User: What is the target, and where does the nanobody sit on it?

Target: MNPELRRGADLFNAGHWWEAHEAWEDVWRVSSGEERAFVQALILLAAALHKRWHHGSLAHRNFYKAEKYLGTLPDEYGGVDLRGLRQAVWQALETEGMHPQLPLE

Starting nanobody: QVQLQESGGGLVQAGGSLTLSCAVSGLILSLLVMGWFRQAPGKEREFVAAINGPGGSTYYTDSVKGRFTISRDNAKNTVFLQMNSLKPEDTAVYYCAADDPTGTGVSLLYEVYDYWGQGTQVTVSS

The two are predicted to dock like this:
């Protein structure tokens, strides 16, 4: 995984999803191409989890937005299994206490 | 039932001023993050300014700091964007957006926000 994304990944893995999205927005601001699509998807996945468990949202709007960006990327990108990530986040939206995991290296 | 409605756009000469308004219904303004975004033709919506719910903290993109001021009137359930010293590069459709508060911060990514107005055109002529 891109080292600049690691701080957000640490926060995401610990379930601090709003903080993760903030860290990733700093990277997103200077990114382009596939990297921008990837980081944008990460931000939206974190926002979806945050809104689900801290706002009680059941709409999952940011998850569906993230899927559009994930669909433009290879199944593995930046050392991350994107199909697996999508699945883990969906399960975490449906089940309290699950923390999807990103590789830290 | 949630509606955000922008007004106050128009044509103005460079150096001029405009005040945009965003009337909110169906939500309690003081409990929201309220933001302004703008979109020039062929470009992605970009963050302009936001005001965070109960705390009233304000945030601005660098290119508008010192020129634009976001404010709100909770009694009228209305957010304002005062735009001074306008430049041709400020030409865009301006959108009001809202989201639930998430601590003291705001999101710069437009796609995070759940509620949107229809947009109001601001055109700055040289």
């Amino acid at each position: 995984m891109n080292p600049e994304l690691r701080r957000g990944a640490d926060l995401f893995n610990a379930g601090h999803w709003w903080e993760a999205h903030e860290a990733w927005e700093d990277v997103w601001r200077v990114s382009s191409g596939e990297e921008r699509a990837f980081v944008q998807a990460l931000i939206l996945l974190a926002a979806a989890l945050h809104k689900r468990w801290h706002h009680g949202s059941l709409a999952h709007r940011n998850f569906y937005k993230a899927e559009k960006y994930l669909g433009t990327l290879p199944d593995e990108y930046g050392g991350v299994d994107l199909r697996g990530l999508r699945q883990a986040v969906w399960q975490a939206l449906e089940t309290e206490g699950m923390h999807p995991q990103l590789p830290l290296e | 039932q949630v509606q955000l409605q922008e007004s106050g756009g128009g044509l103005v000469q460079a150096g001029g001023s405009l005040t945009l308004s965003c009337a909110v219904s169906g939500l309690i303004l003081s409990l929201l993050v309220m933001g302004w975004f703008r979109q020039a033709p062929g470009k992605e919506r970009e963050f302009v300014a936001a005001i965070n719910g109960p705390g009233g903290s304000t945030y601005y993109t660098d290119s508008v700091k010192g020129r634009f001021t976001i404010s709100r009137d909770n009694a009228k359930n209305t957010v304002f964007l005062q735009m001074n010293s306008l430049k041709p590069e400020d030409t865009a459709v301006y959108y009001c957006a809202a989201d639930d508060p998430t601590g003291t911060g705001v999101s710069l990514l437009y796609e995070v926000y759940d509620y949107w107005g229809q947009g109001t055109q601001v055109t700055v002529s040289s």

Advisor: It is a DUF309 domain-containing protein from Deinococcus, possibly just one domain of it. The site is helical, with hydrophobic residues such as Trp28, Ile43 and Leu44 alongside charged ones such as Glu25 and Lys51. The nanobody meets it mainly through CDR3.

Every structure and effect here is computed, coming from a model's assessment of the interface rather than from measurement. Numbering is sequential along each chain. Substituted residues are the binder's, and the residues they contact are the target's.

User: The first round changes Asp100 to Leu and Leu109 to Met. Asp100 rests against His55, and Leu109 against Trp28, Gln40, Ile43 and Leu44. What happens?

Advisor: Predicted binding is improved, and this becomes the baseline, the design to beat. Both residues keep the same partners. Flexible methionine may fit the largely hydrophobic patch better, or leucine may suit the histidine ring, but their effects can't be separated.

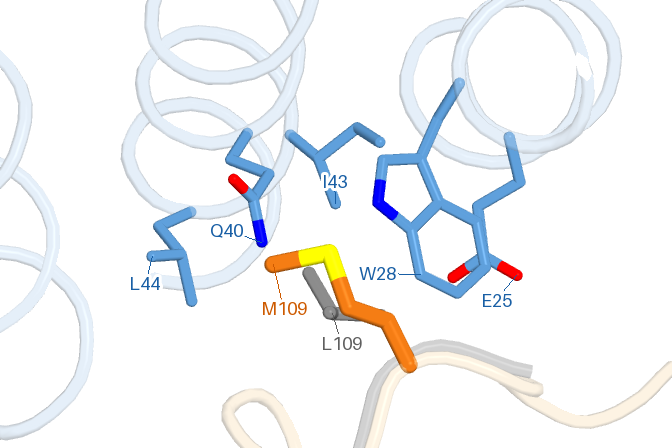
Leu109 to Met near target Trp28, Gln40, Ile43 and Leu44, with the old side chain gray, the new one orange and target residues blue. Here and below, any dashes link polar atoms that lie close in one sampled model; the text counts only contacts that most of the models share.

User: What about Gly105 to Ser with Leu108 to Phe? Gly105 grazes Glu22, and the Leu108 backbone hydrogen-bonds to Glu25.

Advisor: Predicted binding is essentially unchanged, so the baseline stays. Ser105 adds hydrogen bonds to Trp18 and Glu22, and Phe108 keeps the backbone bond. Binder Glu111 loses a backbone bond to Asn62, perhaps offsetting the gain.

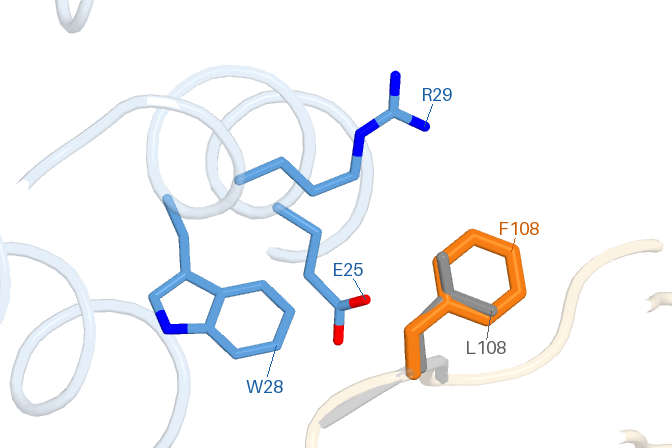
Leu108 to Phe beside target Glu25, Trp28 and Arg29.

User: Next are Asp99 to Ala and Glu111 to Leu. Asp99 forms a salt bridge with Lys51, while Glu111 lies against Leu44 and hydrogen-bonds to Asn62, Lys65 and Tyr69.

Advisor: The calculation strongly disfavors this pair. The model can't place the variant reliably. Removing both carboxylates probably costs the salt bridge and the bond to Tyr69.

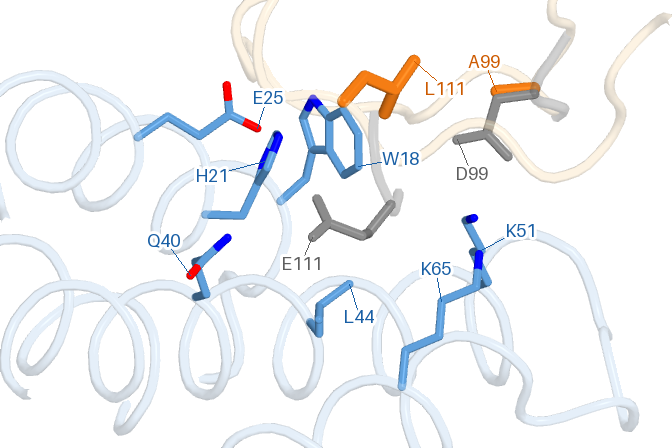
Asp99 to Ala and Glu111 to Leu, overlaid on the earlier pose near target Leu44, Lys51 and Lys65.

User: And Leu100 to Phe with Asp114 to Thr? Leu100 touches His55, and Asp114 also pairs with Lys51.

Advisor: This is expected to be a much weaker binder. Phe100 still meets His55, but Thr114 lies against Arg61 with no salt bridge. The lost charge pair is a likely cause, though phenylalanine's bulk could contribute.

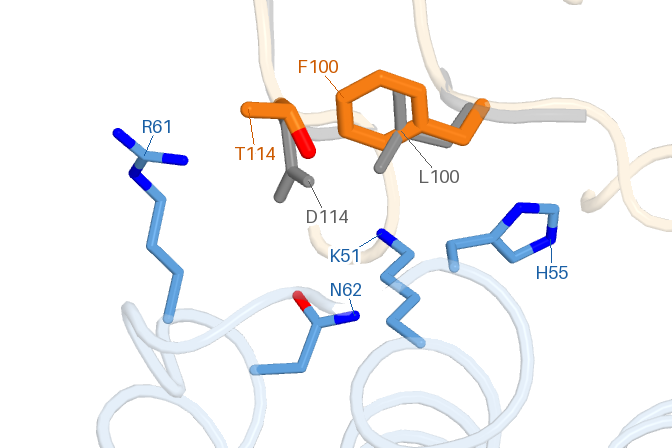
Leu100 to Phe and Asp114 to Thr near target Lys51, His55 and Arg61.

User: How do Pro101 to Val and Thr102 to Ser fare? Pro101 contacts His55, including through a backbone bond, and Thr102 leans on Trp18.

Advisor: They are expected to enhance affinity, and both join the baseline. Val101 keeps the backbone bond. Ser102 retains Trp18 and adds hydrogen bonds to His50 and His55. A smaller side chain and a less constrained backbone may together let the hydroxyl reach the histidines.

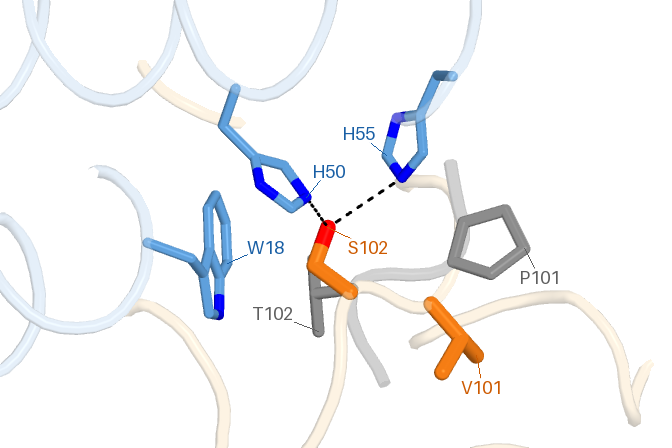
Pro101 to Val and Thr102 to Ser by target Trp18, His50 and His55.

User: Now take Val106 to Leu and Ser107 to Arg. Val106 only brushes Glu25, whereas Ser107 hydrogen-bonds to it.

Advisor: Predicted binding is reduced. Leu106 makes backbone bonds to His21 and Glu22, and Arg107 contacts Trp18 and His21 instead of Glu25. Binder Ser102 also loses His50, suggesting that the larger residues displace the loop.

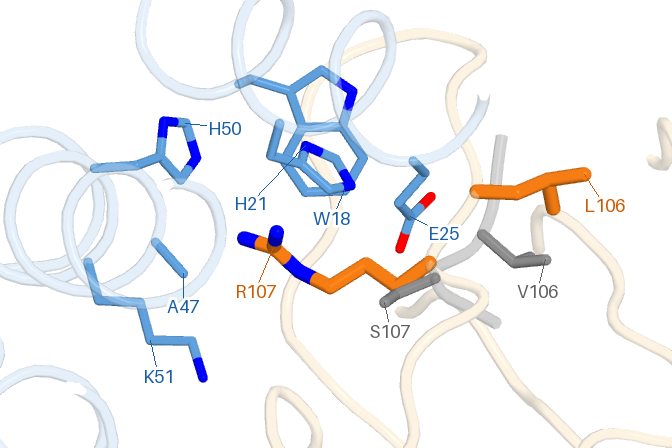
Val106 to Leu and Ser107 to Arg near target Trp18, His21 and Glu25.

User: What of Ser102 to Val and Asp114 to Asn? Ser102 bonds to His50 and His55, and Asp114 to Lys51.

Advisor: The pair is predicted to be harmful. Val102, lacking a hydroxyl, makes only faint contact. Asn114 hydrogen-bonds to Asn62 and Lys65, which apparently can't make up for the lost histidine bonds and salt bridge.

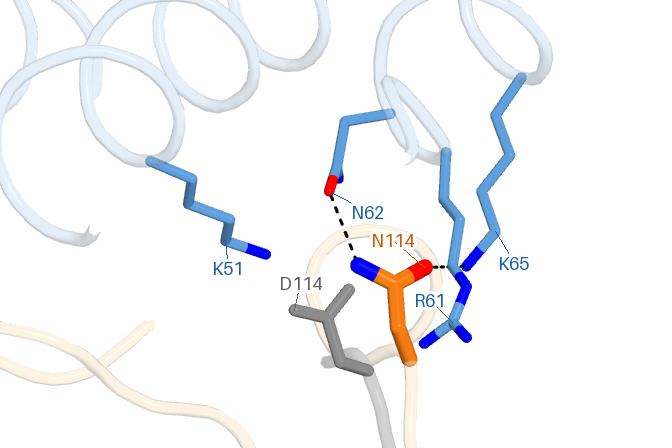
Asp114 to Asn among target Lys51, Arg61, Asn62 and Lys65.

User: Consider Ser107 to Lys with Leu108 to Tyr. Both old residues bond to Glu25, and Leu108 now also touches Arg29.

Advisor: Expected affinity falls sharply. Tyr108 keeps its contacts, but Lys107 gives up Glu25 and sits against Trp18, close to Lys51. Repulsion between the lysines may add to the cost of the missing bond.

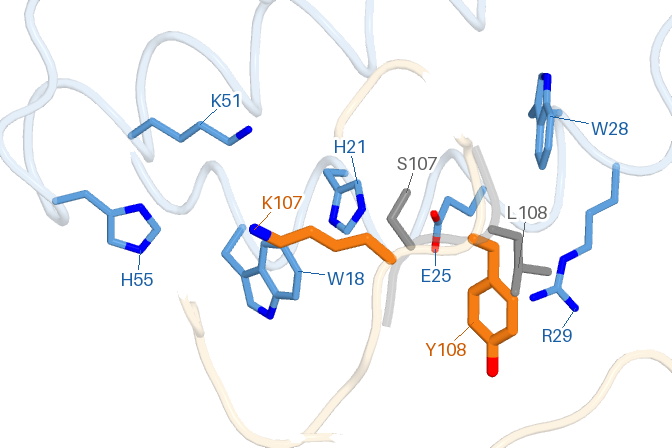
Ser107 to Lys and Leu108 to Tyr near target Trp18, Glu25, Arg29 and Lys51.

User: And Ser107 to Asn with Leu108 to Val, from those same Glu25 and Arg29 contacts?

Advisor: Predicted binding is greatly reduced. Asn107 bonds to His21 instead, while Val108 touches Glu25 but loses its backbone bond and Arg29. Giving up both bonds to Glu25 plausibly loosens the loop.

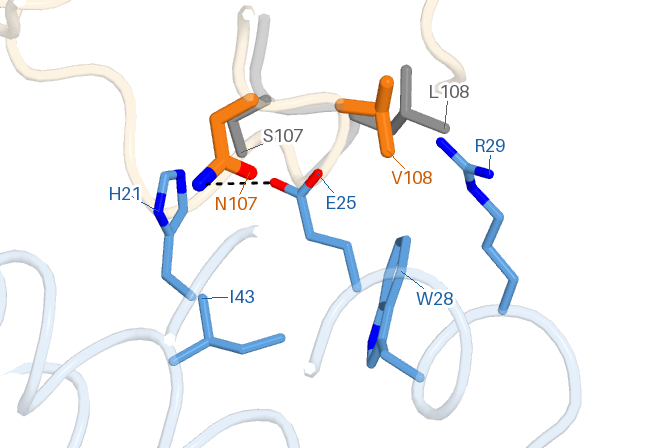
Ser107 to Asn and Leu108 to Val near target His21, Glu25 and Arg29.

User: Another round has Asp99 to Arg and Glu111 to Gly. Asp99 pairs with Lys51, and Glu111 contacts Leu44, Asn62, Lys65 and Tyr69.

Advisor: These are predicted to be very harmful, and again no dependable pose emerges. Arginine would put positive charge beside Lys51, and glycine has no side chain to reach Leu44 or Tyr69. Either could be responsible.

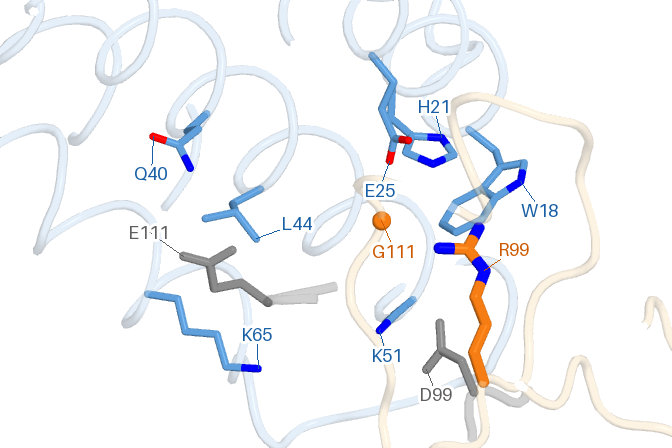
Asp99 to Arg and Glu111 to Gly, overlaid on the earlier pose near target Leu44, Lys51 and Lys65.

User: What about Thr104 to Ser and Met109 to Ile? Thr104 has no lasting contact, and Met109 covers Trp28, Gln40, Ile43 and Leu44.

Advisor: The calculation disfavors them. Ser104 likewise has no steady partner, while Ile109 gains Glu25 but loses Leu44. A shorter, branched side chain may cover the hydrophobic patch less well.

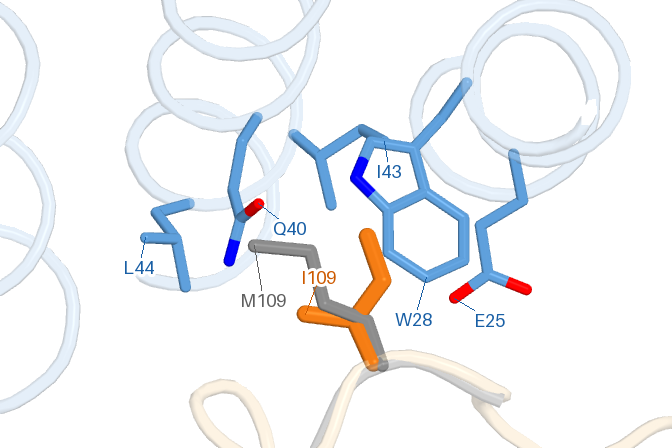
Met109 to Ile near target Glu25, Trp28, Ile43 and Leu44.

User: Suppose Ser107 to Asn comes with Leu108 to Ile. The originals bond to Glu25, with Leu108 against Arg29.

Advisor: A far weaker binder is expected. Ile108 keeps its contacts and adds Trp28, yet Asn107 again trades Glu25 for His21. That shared change points to the serine's importance, though both partner substitutions also introduce branching next to the backbone.

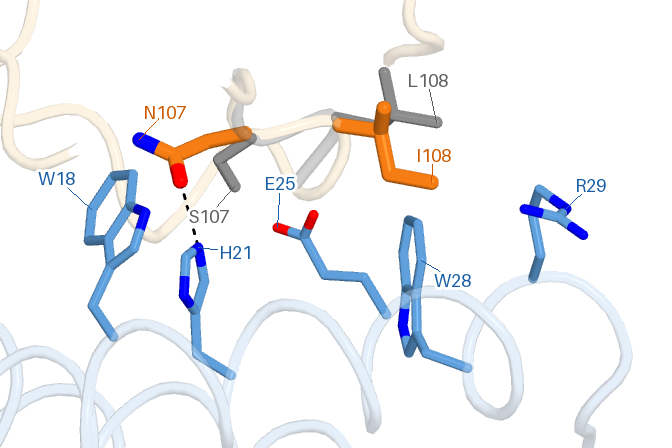
Ser107 to Asn and Leu108 to Ile near target His21, Glu25, Trp28 and Arg29.

User: What do Gly105 to Ser and Leu108 to Phe do on the present baseline? Gly105 skims Glu22, and Leu108 contacts Glu25 and Arg29.

Advisor: Here the calculation favors them, and both are carried forward. Ser105 bonds to Trp18 and Glu22, while Phe108 keeps the Glu25 backbone bond and lies against Arg29, a suitable partner for an aromatic ring. The pair made no predicted difference before binder Val101 and Ser102 arrived, so its value seems to depend on the surrounding loop.

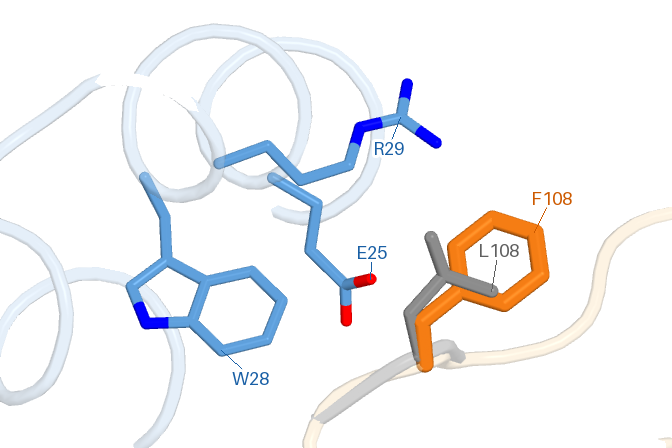
Leu108 to Phe beside target Glu25, Trp28 and Arg29.

User: Then come Leu31 to Ser and Val112 to Tyr. Leu31, in CDR1, has no steady contact. Val112 touches Trp18 and makes backbone bonds to Lys51 and Asn62.

Advisor: Predicted binding drops greatly. Ser31 has no steady partner either. Tyr112 adds packing against Ala47 and Lys51 but loses Asn62, and binder Leu100 leaves His55. The large ring may push the loop out of position.

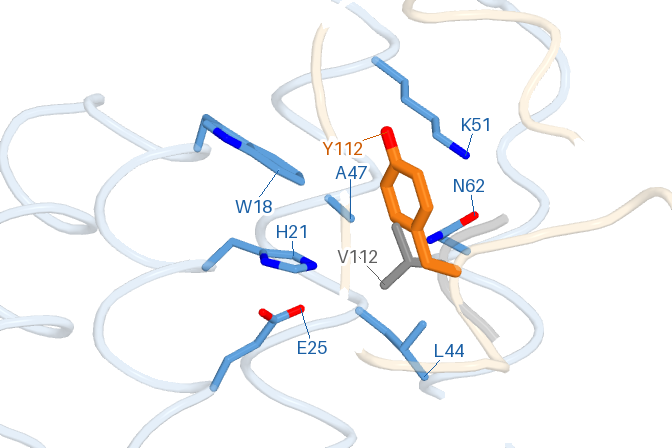
Val112 to Tyr near target Trp18, Ala47, Lys51 and Asn62.

User: How about Ser105 to Val and Tyr113 to Phe? Ser105 bonds to Trp18 and Glu22, and the Tyr113 backbone to Lys65.

Advisor: They are expected to reduce affinity. Phe113 keeps its bond. Val105 bonds to Trp18 through its backbone but merely touches Glu22, so losing serine's hydroxyl is a plausible cause.

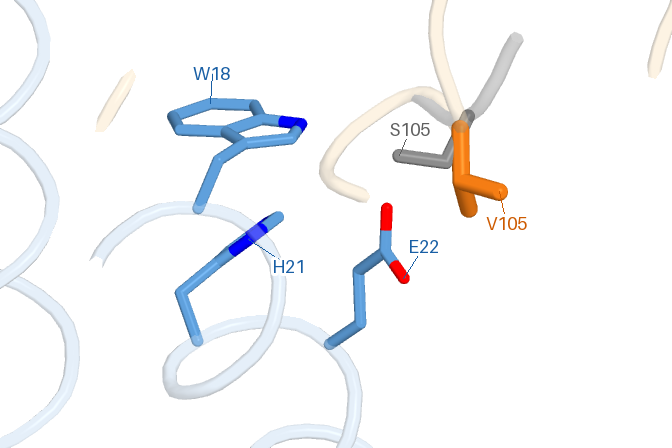
Ser105 to Val by target Trp18, His21 and Glu22.

User: And Gly55 to Asp with Val112 to Ile? Binder Gly55, in CDR2, has no stable contact, while Val112 meets Trp18, Lys51 and Asn62.

Advisor: This variant is expected to bind more weakly. Asp55 gains no partner. Ile112 keeps both backbone bonds but swaps Trp18 for Ile43, and binder Leu100 again loses His55. Space at 112 may be tight, although an indirect effect of Asp55 is possible.

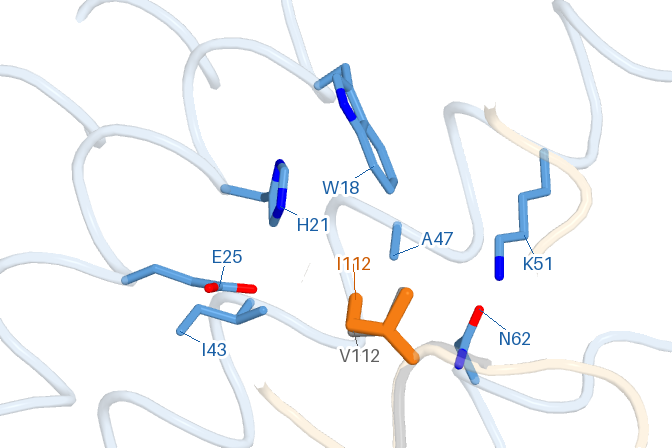
Val112 to Ile near target Trp18, Ile43, Lys51 and Asn62.

User: Which design is best overall, and what does this target want?

Advisor: The baseline from round thirteen is predicted to bind far better than the start, with a confidently modelled interface. It carries Leu100, Val101, Ser102, Ser105, Phe108 and Met109.

Final nanobody: QVQLQESGGGLVQAGGSLTLSCAVSGLILSLLVMGWFRQAPGKEREFVAAINGPGGSTYYTDSVKGRFTISRDNAKNTVFLQMNSLKPEDTAVYYCAADLVSGTSVSFMYEVYDYWGQGTQVTVSS

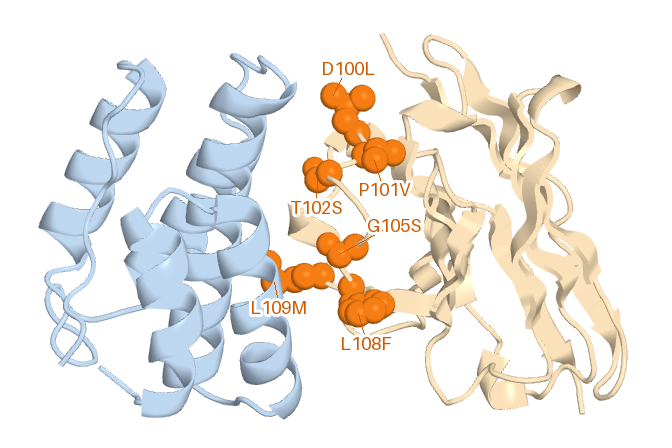
The whole final complex, with the target pale blue, the binder pale orange and side chains that differ from the start as orange spheres.

Advisor: The predictions favor an interface carried by CDR3, though paired substitutions leave individual contributions uncertain. They favor acidic binder residues at 99 and 114 facing target Lys51, and glutamate at 111 reaching Tyr69. Small hydroxyl side chains suit 102, 105 and 107, bonding respectively to His50 and His55, to Trp18 and Glu22, and to Glu25.

Among hydrophobic residues, they favor methionine at 109 on the Trp28, Ile43 and Leu44 patch, phenylalanine at 108 against Arg29, leucine and valine at 100 and 101 beside His55, and valine at 112 against Trp18. They argue against removing the acids, placing positive charge near Lys51, replacing the serines with valine, or enlarging 107 or 112.